# Mutating a nanobody against a plasmid stabilization system protein

The starting design is a nanobody of 125 residues, and its target is a plasmid stabilization system protein from the Microgenomates group. How the two sit together is uncertain, as the design has no reliable modelled position on the target. All structures and binding changes here are computed predictions, not experimental observations.

Target sequence: MIKKFYYSSQFEKNFSKLEKNLRTEAIEELNSFAENPEQTHYRIHPLRKKFSGWFSMTISPDLLIIFKFTKADHSAVLVHNIGTHEIYLN

Starting nanobody: EVQLVESGGGLVQPGGSLRLSCAASGFTFGIYPIAWFRQAPGKEREGVSGINTLLGSTYYADSVKGRFTISSDNAKNTVYLQMNSLRPEDTAVYYCARLFFLFPRGLRTEDADYWGKGTLVTVSS

A model of the two together, with the target as the first chain:
């Protein structure tokens, strides 16, 4: 079970720009991830290259979250960004 | 900057009611659950009620279930705590807090990253 989330300023900025339904879906998926990470494992993929050590979580077909674990026991998460697949390009 | 400003505290007789308000600014409403905590003299600060303003999901401590109702007005970035059937043991300073992780079962003080200054509620005959 994830016990703590930290949100970057980039995430907060991009999240605030989303339509309400997408903001709701994102928070619902983060809640599900916190409660039962193993049930959401298939939505989560390790990233490579400049994001090596980070993960993506798919929220919907065109919306994903980039995050990393900040504790060895995976009890805490830094949520770095949210957006379309374009957030990989920058 | 993140600000949480409580209001609505006061003196009330047992069985009475008060409505507390927490006006929030400086962050995106909905990312962070907002919660009420309270601290009676000589006691540790304890969780009372919390709300996720986007999901509408709520939490209540067992001691206040059925008596207190948490709600939000998202247009005003404000969270309310309606306190009914007040008892002397509800006497405390009530704090509004922003929780930095998603709504778990229970409210712990270590899960808050910003606190209001508090508003005093006194229930006395």
């Amino acid at each position: 079970m994830i016990k703590k989330f930290y949100y970057s300023s980039q995430f907060e900025k991009n999240f605030s720009k989303l339509e309400k339904n997408l903001r709701t879906e994102a928070i619902e998926e983060l809640n599900s991830f916190a409660e039962n990470p193993e049930q959401t494992h298939y939505r989560i993929h390790p990233l490579r290259k400049k994001f090596s050590g980070w993960f993506s979580m798919t929220i919907s077909p065109d919306l994903l979250i980039i995050f990393k674990f900040t504790k060895a026991d995976h009890s805490a998460v830094l949520v770095h960004n949210i957006g379309t697949h374009e957030i990989y390009l920058n | 900057e993140v600000q949480l400003v409580e209001s609505g505290g006061g003196l009330v007789q047992p069985g009475g009611s008060l409505r507390l308000s927490c006006a929030a600014s400086g962050f995106t409403f909905g990312i962070y659950p907002i919660a009420w905590f309270r601290q009676a003299p000589g006691k540790e600060r304890e969780g009372v009620s919390g709300i996720n303003t986007l999901l509408g999901s709520t939490y209540y401590a067992d001691s206040v279930k059925g008596r207190f109702t948490i709600s939000s007005d998202n247009a005003k970035n404000t969270v309310y705590l309606q306190m009914n059937s007040l008892r002397p043991e509800d006497t405390a300073v009530y704090y509004c807090a922003r929780l930095f992780f998603l709504f778990p079962r229970g409210l712990r003080t270590e899960d808050a990253d910003y606190w209001g200054k508090g508003t005093l509620v006194t229930v006395s005959s």

Residues are numbered sequentially along each chain, without an antibody numbering scheme. Every mutation is in the nanobody, whose three binding loops are CDR1, CDR2 and CDR3. Each mutant is made from, and compared with, the best design so far, called the reference. At first that is the starting design.

## Asn52Thr

What happens when Asn52 in CDR2 becomes threonine?

Result: Predicted affinity decreases. Threonine is still polar, but shorter and branched near the backbone. Neither design docks convincingly, so no particular contact can be blamed, and Asn52 stays.

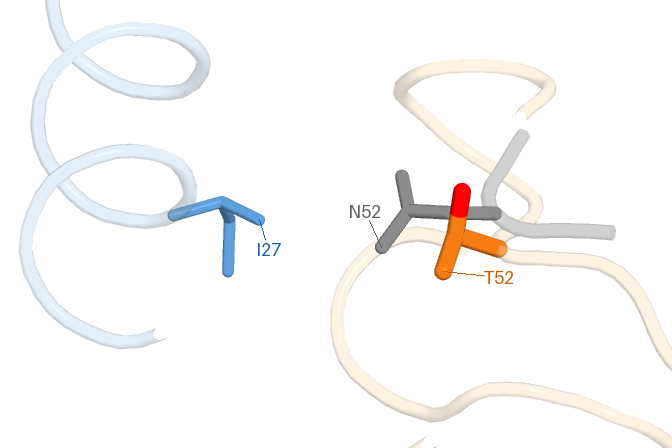
Asn52Thr near target Ile27, with the old side chain gray, the new one orange and target residues blue. Dashes in these pictures mark polar contacts in a single prediction; the text goes by what most predictions agree on, which may be fewer bonds.

## Phe100Val

How does valine compare with Phe100 in CDR3?

Result: Predicted binding is about the same. An aromatic ring gives way to a small hydrophobic side chain, and the placement remains uncertain. This says little about what the position would need in a well-seated complex. The reference is unchanged.

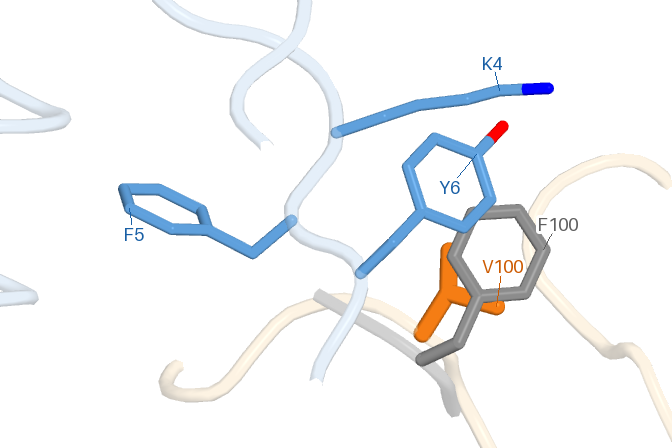
Phe100Val with target Lys4, Phe5 and Tyr6.

## Ile31Thr

What does threonine do in place of Ile31 in CDR1?

Result: The mutant is predicted to bind worse. Threonine keeps the branched shape but is smaller and carries a hydroxyl. Lost hydrophobic surface may matter, though neither model is dependable enough to show where.

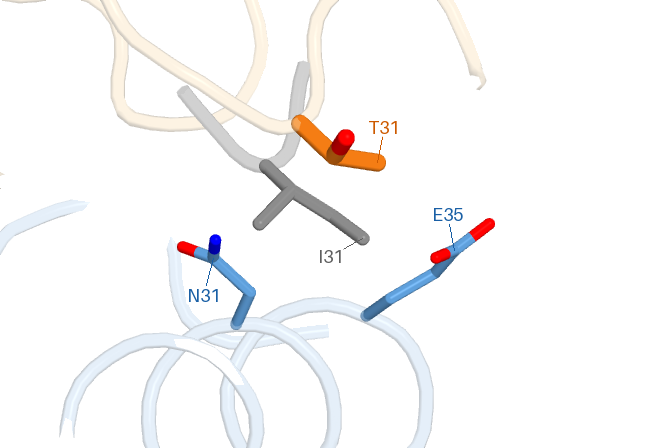
Ile31Thr with target Asn31 and Glu35, the old binder overlaid on the new pose.

## Phe29Asp

How does the design respond to aspartate at CDR1 position 29?

Result: The calculation disfavors it. A hydrophobic residue here often tucks into an antibody's own fold, so a charge might disturb the loop. That is only an inference, since the interface is undefined before and after.

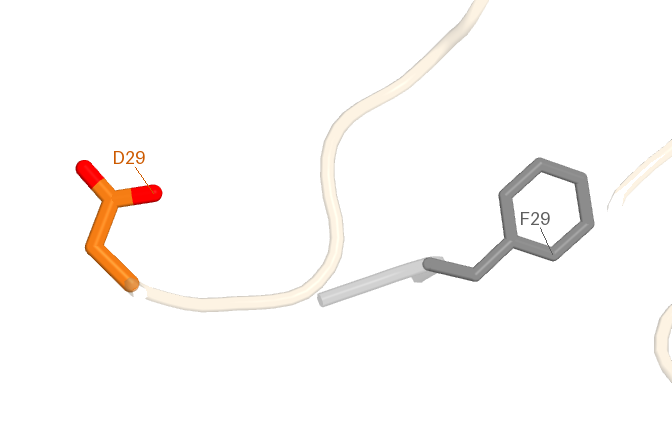
Phe29Asp, with the old binder overlaid on the new pose and no target residue close enough to draw.

## Asn52Trp

What about tryptophan at position 52 of CDR2?

Result: This is a predicted loss. The bulky ring system offers far more surface than asparagine, yet the nanobody still finds no clear seat on the target. There are no trustworthy contacts to explain the decline.

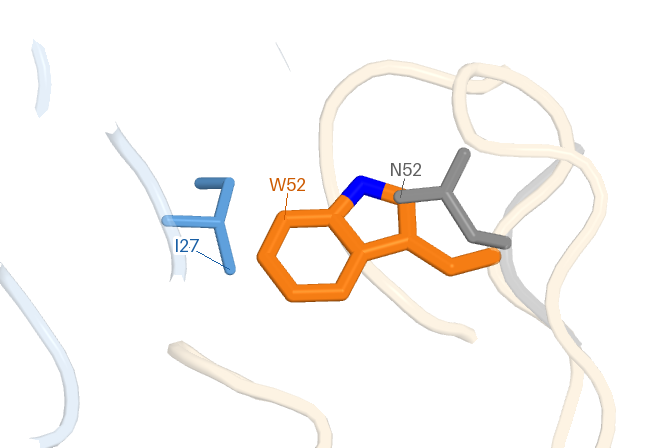
Asn52Trp near target Ile27, the old binder overlaid on the new pose.

## Tyr32Leu

What follows from replacing Tyr32 in CDR1 with leucine?

Result: Predicted affinity falls. Leucine is hydrophobic but has neither tyrosine's flat ring nor its hydrogen-bonding hydroxyl. With both complexes uncertain, it is not possible to say which feature is missed.

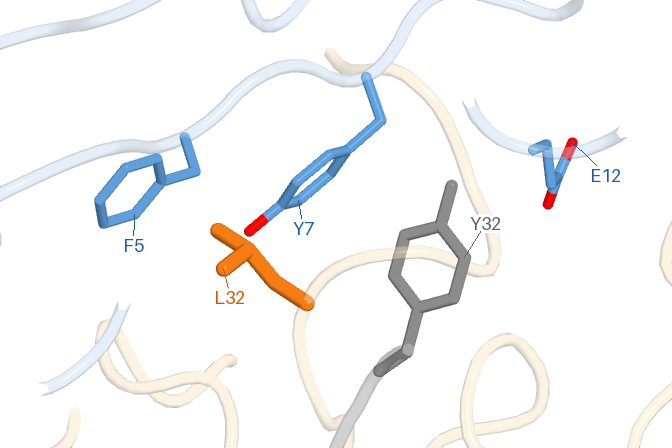
Tyr32Leu with target Phe5, Tyr7 and Glu12.

## Leu54Tyr

How does tyrosine fare in place of Leu54 in CDR2?

Result: It is disfavored by the calculation. The side chain becomes longer, aromatic and polar at its tip, and the docking stays unresolved, leaving the cause open. The starting design is still the reference.

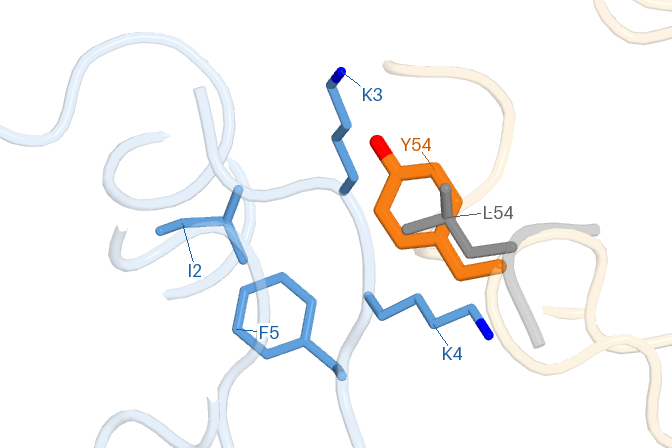
Leu54Tyr with target Ile2, Lys3, Lys4 and Phe5, the old binder overlaid on the new pose.

## Asn52Gln

What does glutamine do at position 52 of CDR2?

Result: It brings a large predicted gain. The nanobody now takes a well-defined position, in which Gln52 just grazes Ile27 on a target helix. So light a contact does not explain the size of the change. Glutamine keeps the amide that threonine and tryptophan lack and holds it one carbon farther out than asparagine, which may help the loop settle. This mutant becomes the reference.

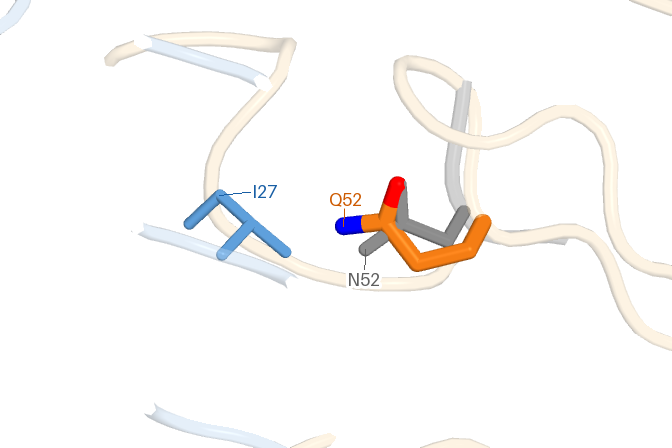
Asn52Gln beside target Ile27.

## Phe101Met

With Gln52 in place, how does methionine compare with Phe101 in CDR3?

Result: Predicted affinity increases. Phe101 rests against target Phe5 and Ala34, whereas Met101 lies along target Lys3. The neighboring binder residue Leu102 also comes into contact with target Asn31. A flexible, unbranched side chain may let CDR3 fit more comfortably than a rigid ring does. Met101 joins Gln52 in the reference.

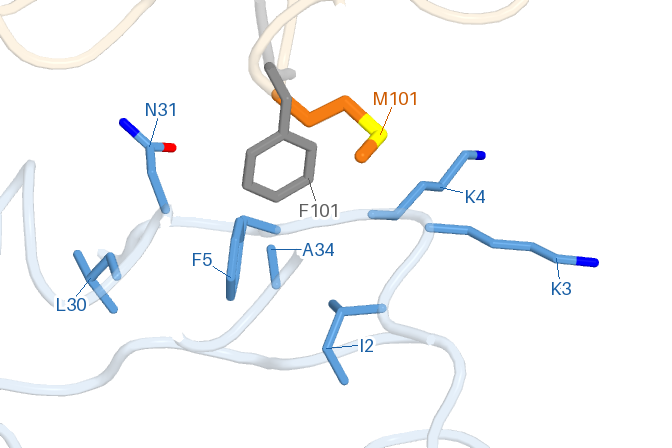
Phe101Met among target residues including Lys3, Phe5, Asn31 and Ala34.

## Phe27Lys

What is the effect of lysine in place of Phe27 in CDR1?

Result: The mutant is predicted to bind far worse. Binder Phe27 only brushes target Glu12, and although lysine could in principle pair with that acid, the complex loses its defined arrangement. The faint original contact cannot account for this. The ring may instead support the shape of CDR1, and it is retained.

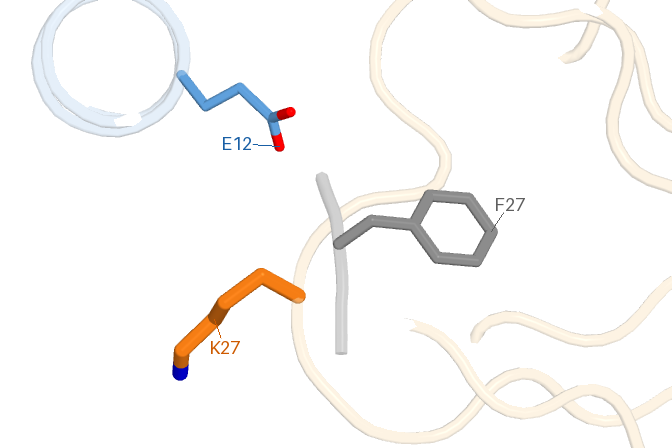
Phe27Lys near target Glu12, the mutant overlaid on the earlier design's pose.

## Leu55Lys

How does lysine perform at CDR2 position 55?

Result: Predicted affinity drops sharply. Leu55 lies against target Ile27 and Glu28. Lys55 still touches Glu28, but forms no salt bridge with it and leaves Ile27. Hydrophobic cover for that isoleucine appears to be worth more than an opposite charge near the glutamate.

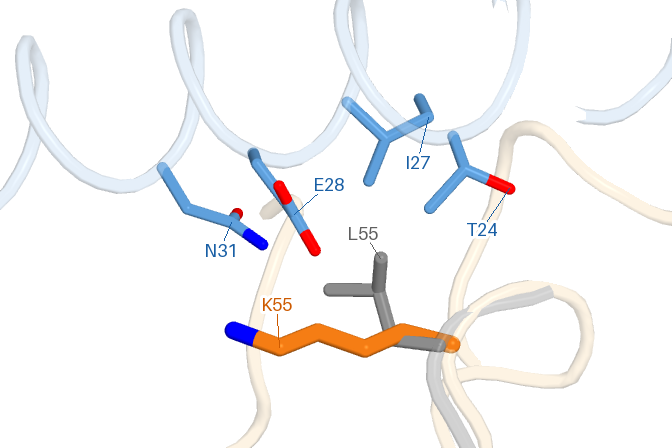
Leu55Lys with target Thr24, Ile27, Glu28 and Asn31.

## Leu55Phe

And what does phenylalanine do at the same position?

Result: The calculation strongly disfavors it. Leucine's fit against target Ile27 and Glu28 gives way to an uncertain placement of the whole nanobody. Phenylalanine is hydrophobic too, so taken with the lysine mutant, this suggests that the helix surface calls for leucine's size and shape as well as its nonpolar character. Leu55 stays.

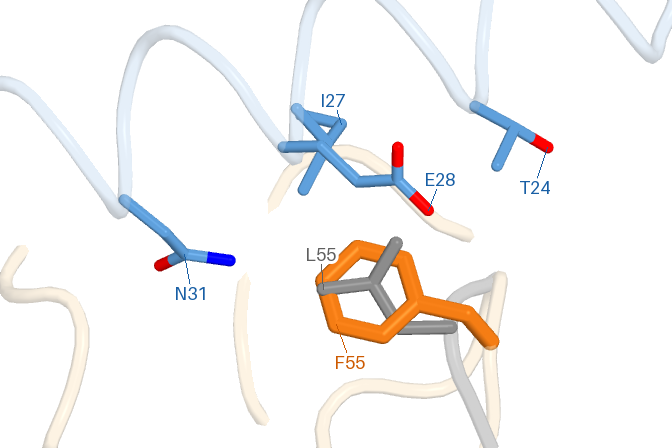
Leu55Phe with target Thr24, Ile27, Glu28 and Asn31.

## Ile31Arg

What happens when Ile31 in CDR1 becomes arginine?

Result: A large predicted loss follows. In the reference, Ile31 nestles among target Tyr7, Phe11, Glu12 and Phe15, a mostly aromatic patch. With arginine, the nanobody can no longer be placed reliably. A long, charged side chain probably suits these rings poorly, even with a glutamate close by.

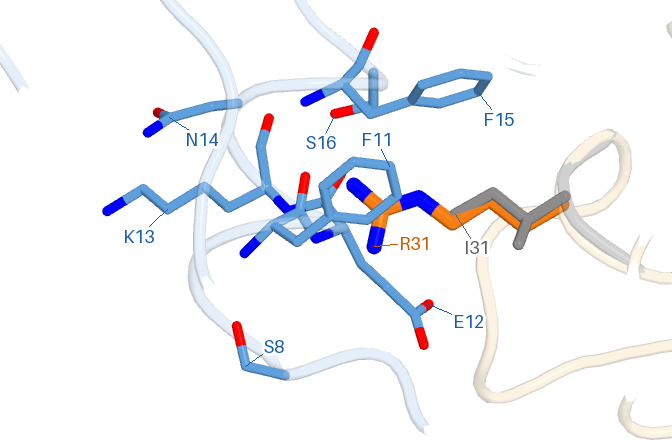
Ile31Arg with target residues including Phe11, Glu12 and Phe15, the mutant overlaid on the earlier design's pose.

## Ile31Ser

How does serine compare with isoleucine at position 31?

Result: It is predicted to bind much worse, and the docking becomes uncertain. Serine is small and polar, with little carbon surface to offer target Tyr7, Phe11 and Phe15. It likely leaves unfilled the space that isoleucine occupies, a reading that also fits the earlier threonine mutant.

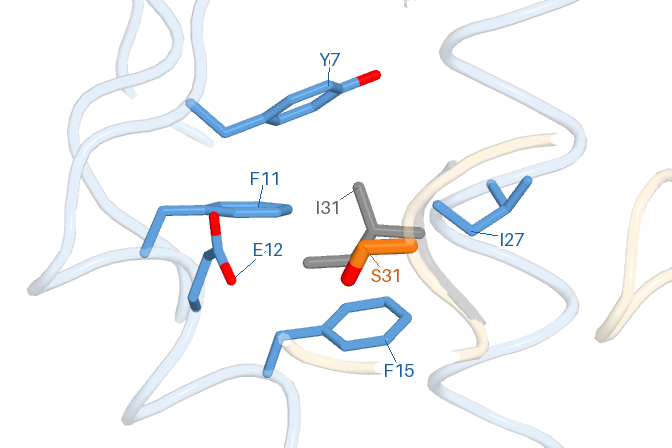
Ile31Ser with target Tyr7, Phe11, Glu12, Phe15 and Ile27, the mutant overlaid on the earlier design's pose.

## Tyr32Thr

What does threonine do in place of Tyr32 in CDR1?

Result: Predicted affinity decreases greatly. Tyr32 leans on target Tyr7 and Glu12 and hydrogen-bonds to the glutamate, while the mutant has no settled binding mode. Threonine has a hydroxyl, but probably too little reach. Since leucine is also disfavored here, the position seems to need tyrosine's combination of ring, length and polar tip.

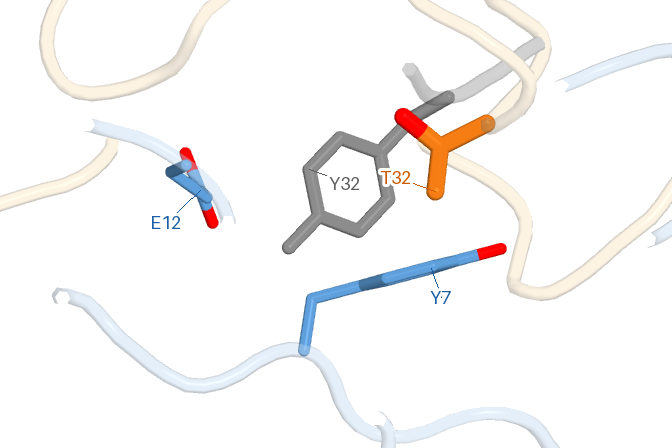
Tyr32Thr with target Tyr7 and Glu12, the mutant overlaid on the earlier design's pose.

## Thr28Arg

How does the design respond to arginine at CDR1 position 28?

Result: The mutation is heavily disfavored by the calculation. Binder Thr28 hydrogen-bonds to target Glu12 through both its backbone and its side chain, and sits against Glu12 and Phe15. With arginine, the model loses its clear orientation. The short threonine seems to allow a close approach that a long side chain cannot reproduce, despite its complementary charge.

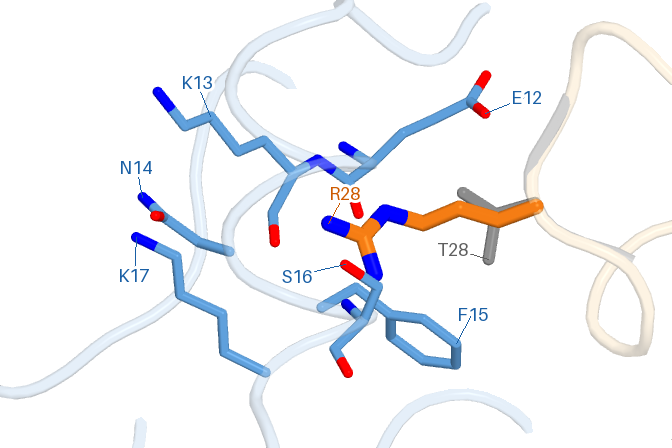
Thr28Arg with target residues including Glu12, Phe15 and Ser16, the mutant overlaid on the earlier design's pose.

## Leu102Asn

What follows from replacing Leu102 in CDR3 with asparagine?

Result: The mutant is predicted to bind better. Both side chains touch target Asn31, and an amide of similar size may suit this polar neighbor better than leucine does. Elsewhere, binder Leu55 gains contact with target Thr24, and binder Pro104 with target Glu35, so some of the benefit may come from a shift in seating. Asn102 is carried forward with Gln52 and Met101.

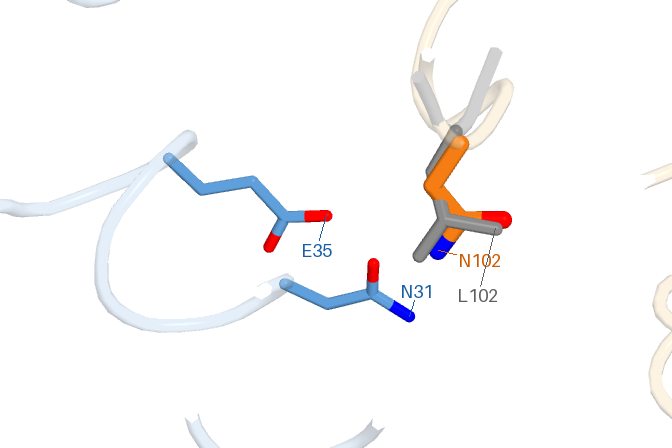
Leu102Asn with target Asn31 and Glu35.

## Ile31Trp

How does tryptophan fare at CDR1 position 31?

Result: It gives a large predicted loss. Binder Ile31 now contacts target Ile27 as well as Tyr7, Phe11, Glu12 and Phe15, whereas the tryptophan mutant has no dependable placement. Tryptophan might seem a natural partner for aromatic residues, but it is probably too bulky for this space. Isoleucine remains ahead of the smaller, charged and larger alternatives alike.

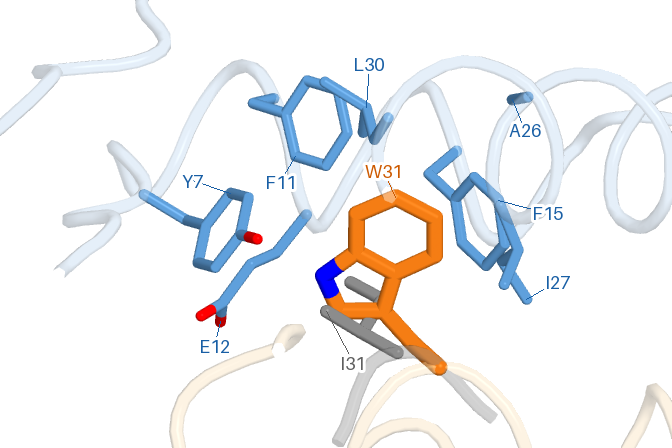
Ile31Trp with target residues including Tyr7, Phe11, Phe15 and Ile27.

## Phe100Trp

What does tryptophan do in place of Phe100 in CDR3?

Result: Predicted affinity rises. Phe100 touches only target Lys4. Trp100 spreads across target Ile2, Lys3, Lys4, Phe5 and Ala34, and hydrogen-bonds to the backbone of Lys3. Its broader ring and NH donor, which phenylalanine lacks, plausibly suit this stretch at the start of the target chain. The neutral valine result comes from a design without a defined interface, so it is not a direct comparison.

The surroundings adjust too. Binder Met101 moves from target Lys3 to Ala34, the backbone of binder Asn102 hydrogen-bonds to target Asn31, and binder Asp113 forms a salt bridge with target Lys4. This mutant becomes the reference.

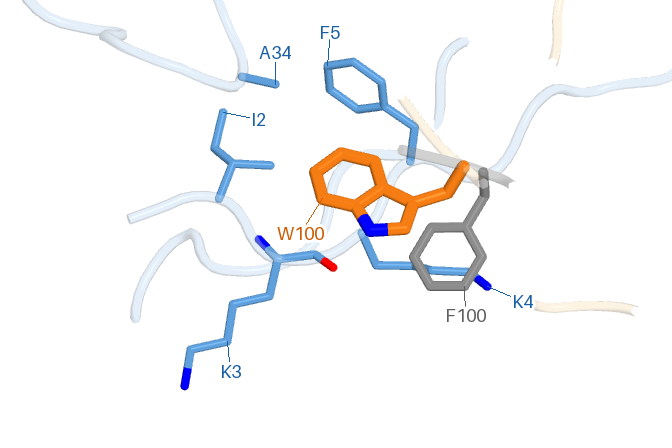
Phe100Trp with target Ile2, Lys3, Lys4, Phe5 and Ala34.

## The final design

The best design overall is Asn52Gln+Phe100Trp+Met101's mutation, Phe101Met, together with Leu102Asn. It is predicted to bind far better than the starting nanobody, and its interface is modelled with confidence.

Final nanobody: EVQLVESGGGLVQPGGSLRLSCAASGFTFGIYPIAWFRQAPGKEREGVSGIQTLLGSTYYADSVKGRFTISSDNAKNTVYLQMNSLRPEDTAVYYCARLWMNFPRGLRTEDADYWGKGTLVTVSS

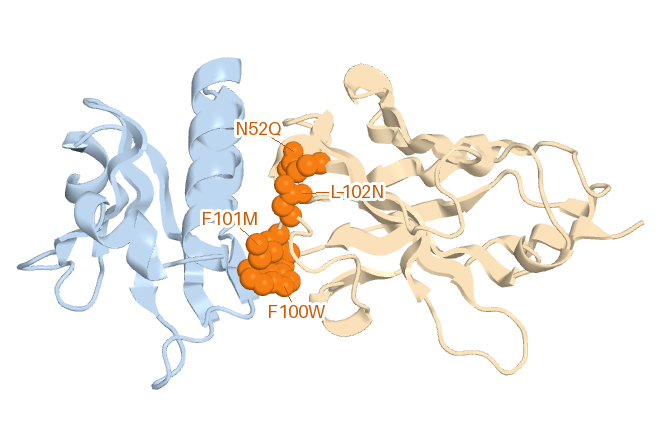
The whole final complex, with the target pale blue, the binder pale orange and the side chains that differ from the start shown as orange spheres.

## What does this target want from a binder?

In CDR1, the predictions favor a close fit to the target's aromatic patch and Glu12. Binder position 31 needs a medium-sized hydrophobic side chain, isoleucine, against target Tyr7, Phe11, Phe15 and Ile27. Binder Thr28 and Tyr32 supply neutral hydrogen-bond partners for target Glu12. Phe27 and Phe29 are best kept, possibly for the loop's shape.

In CDR2, they favor leucines at 54 and 55, lying along the target helix that runs through Lys20, Arg23, Thr24, Ile27 and Glu28. Glutamine is preferred at 52, although direct contact does not explain why.

In CDR3, they favor a broad aromatic hydrogen-bond donor at 100 against target Ile2 to Phe5, a flexible methionine at 101 by target Ala34, and a polar asparagine at 102 by target Asn31. Binder Pro104 against target Glu35 and the salt bridge from binder Asp113 to target Lys4 complete the modelled interface.

The predictions argue against adding positive charge at 27, 28, 31 or 55 merely because a target glutamate is near. They also disfavor shrinking the side chains at 31 and 32, and placing aromatic bulk at 31, 52, 54 or 55.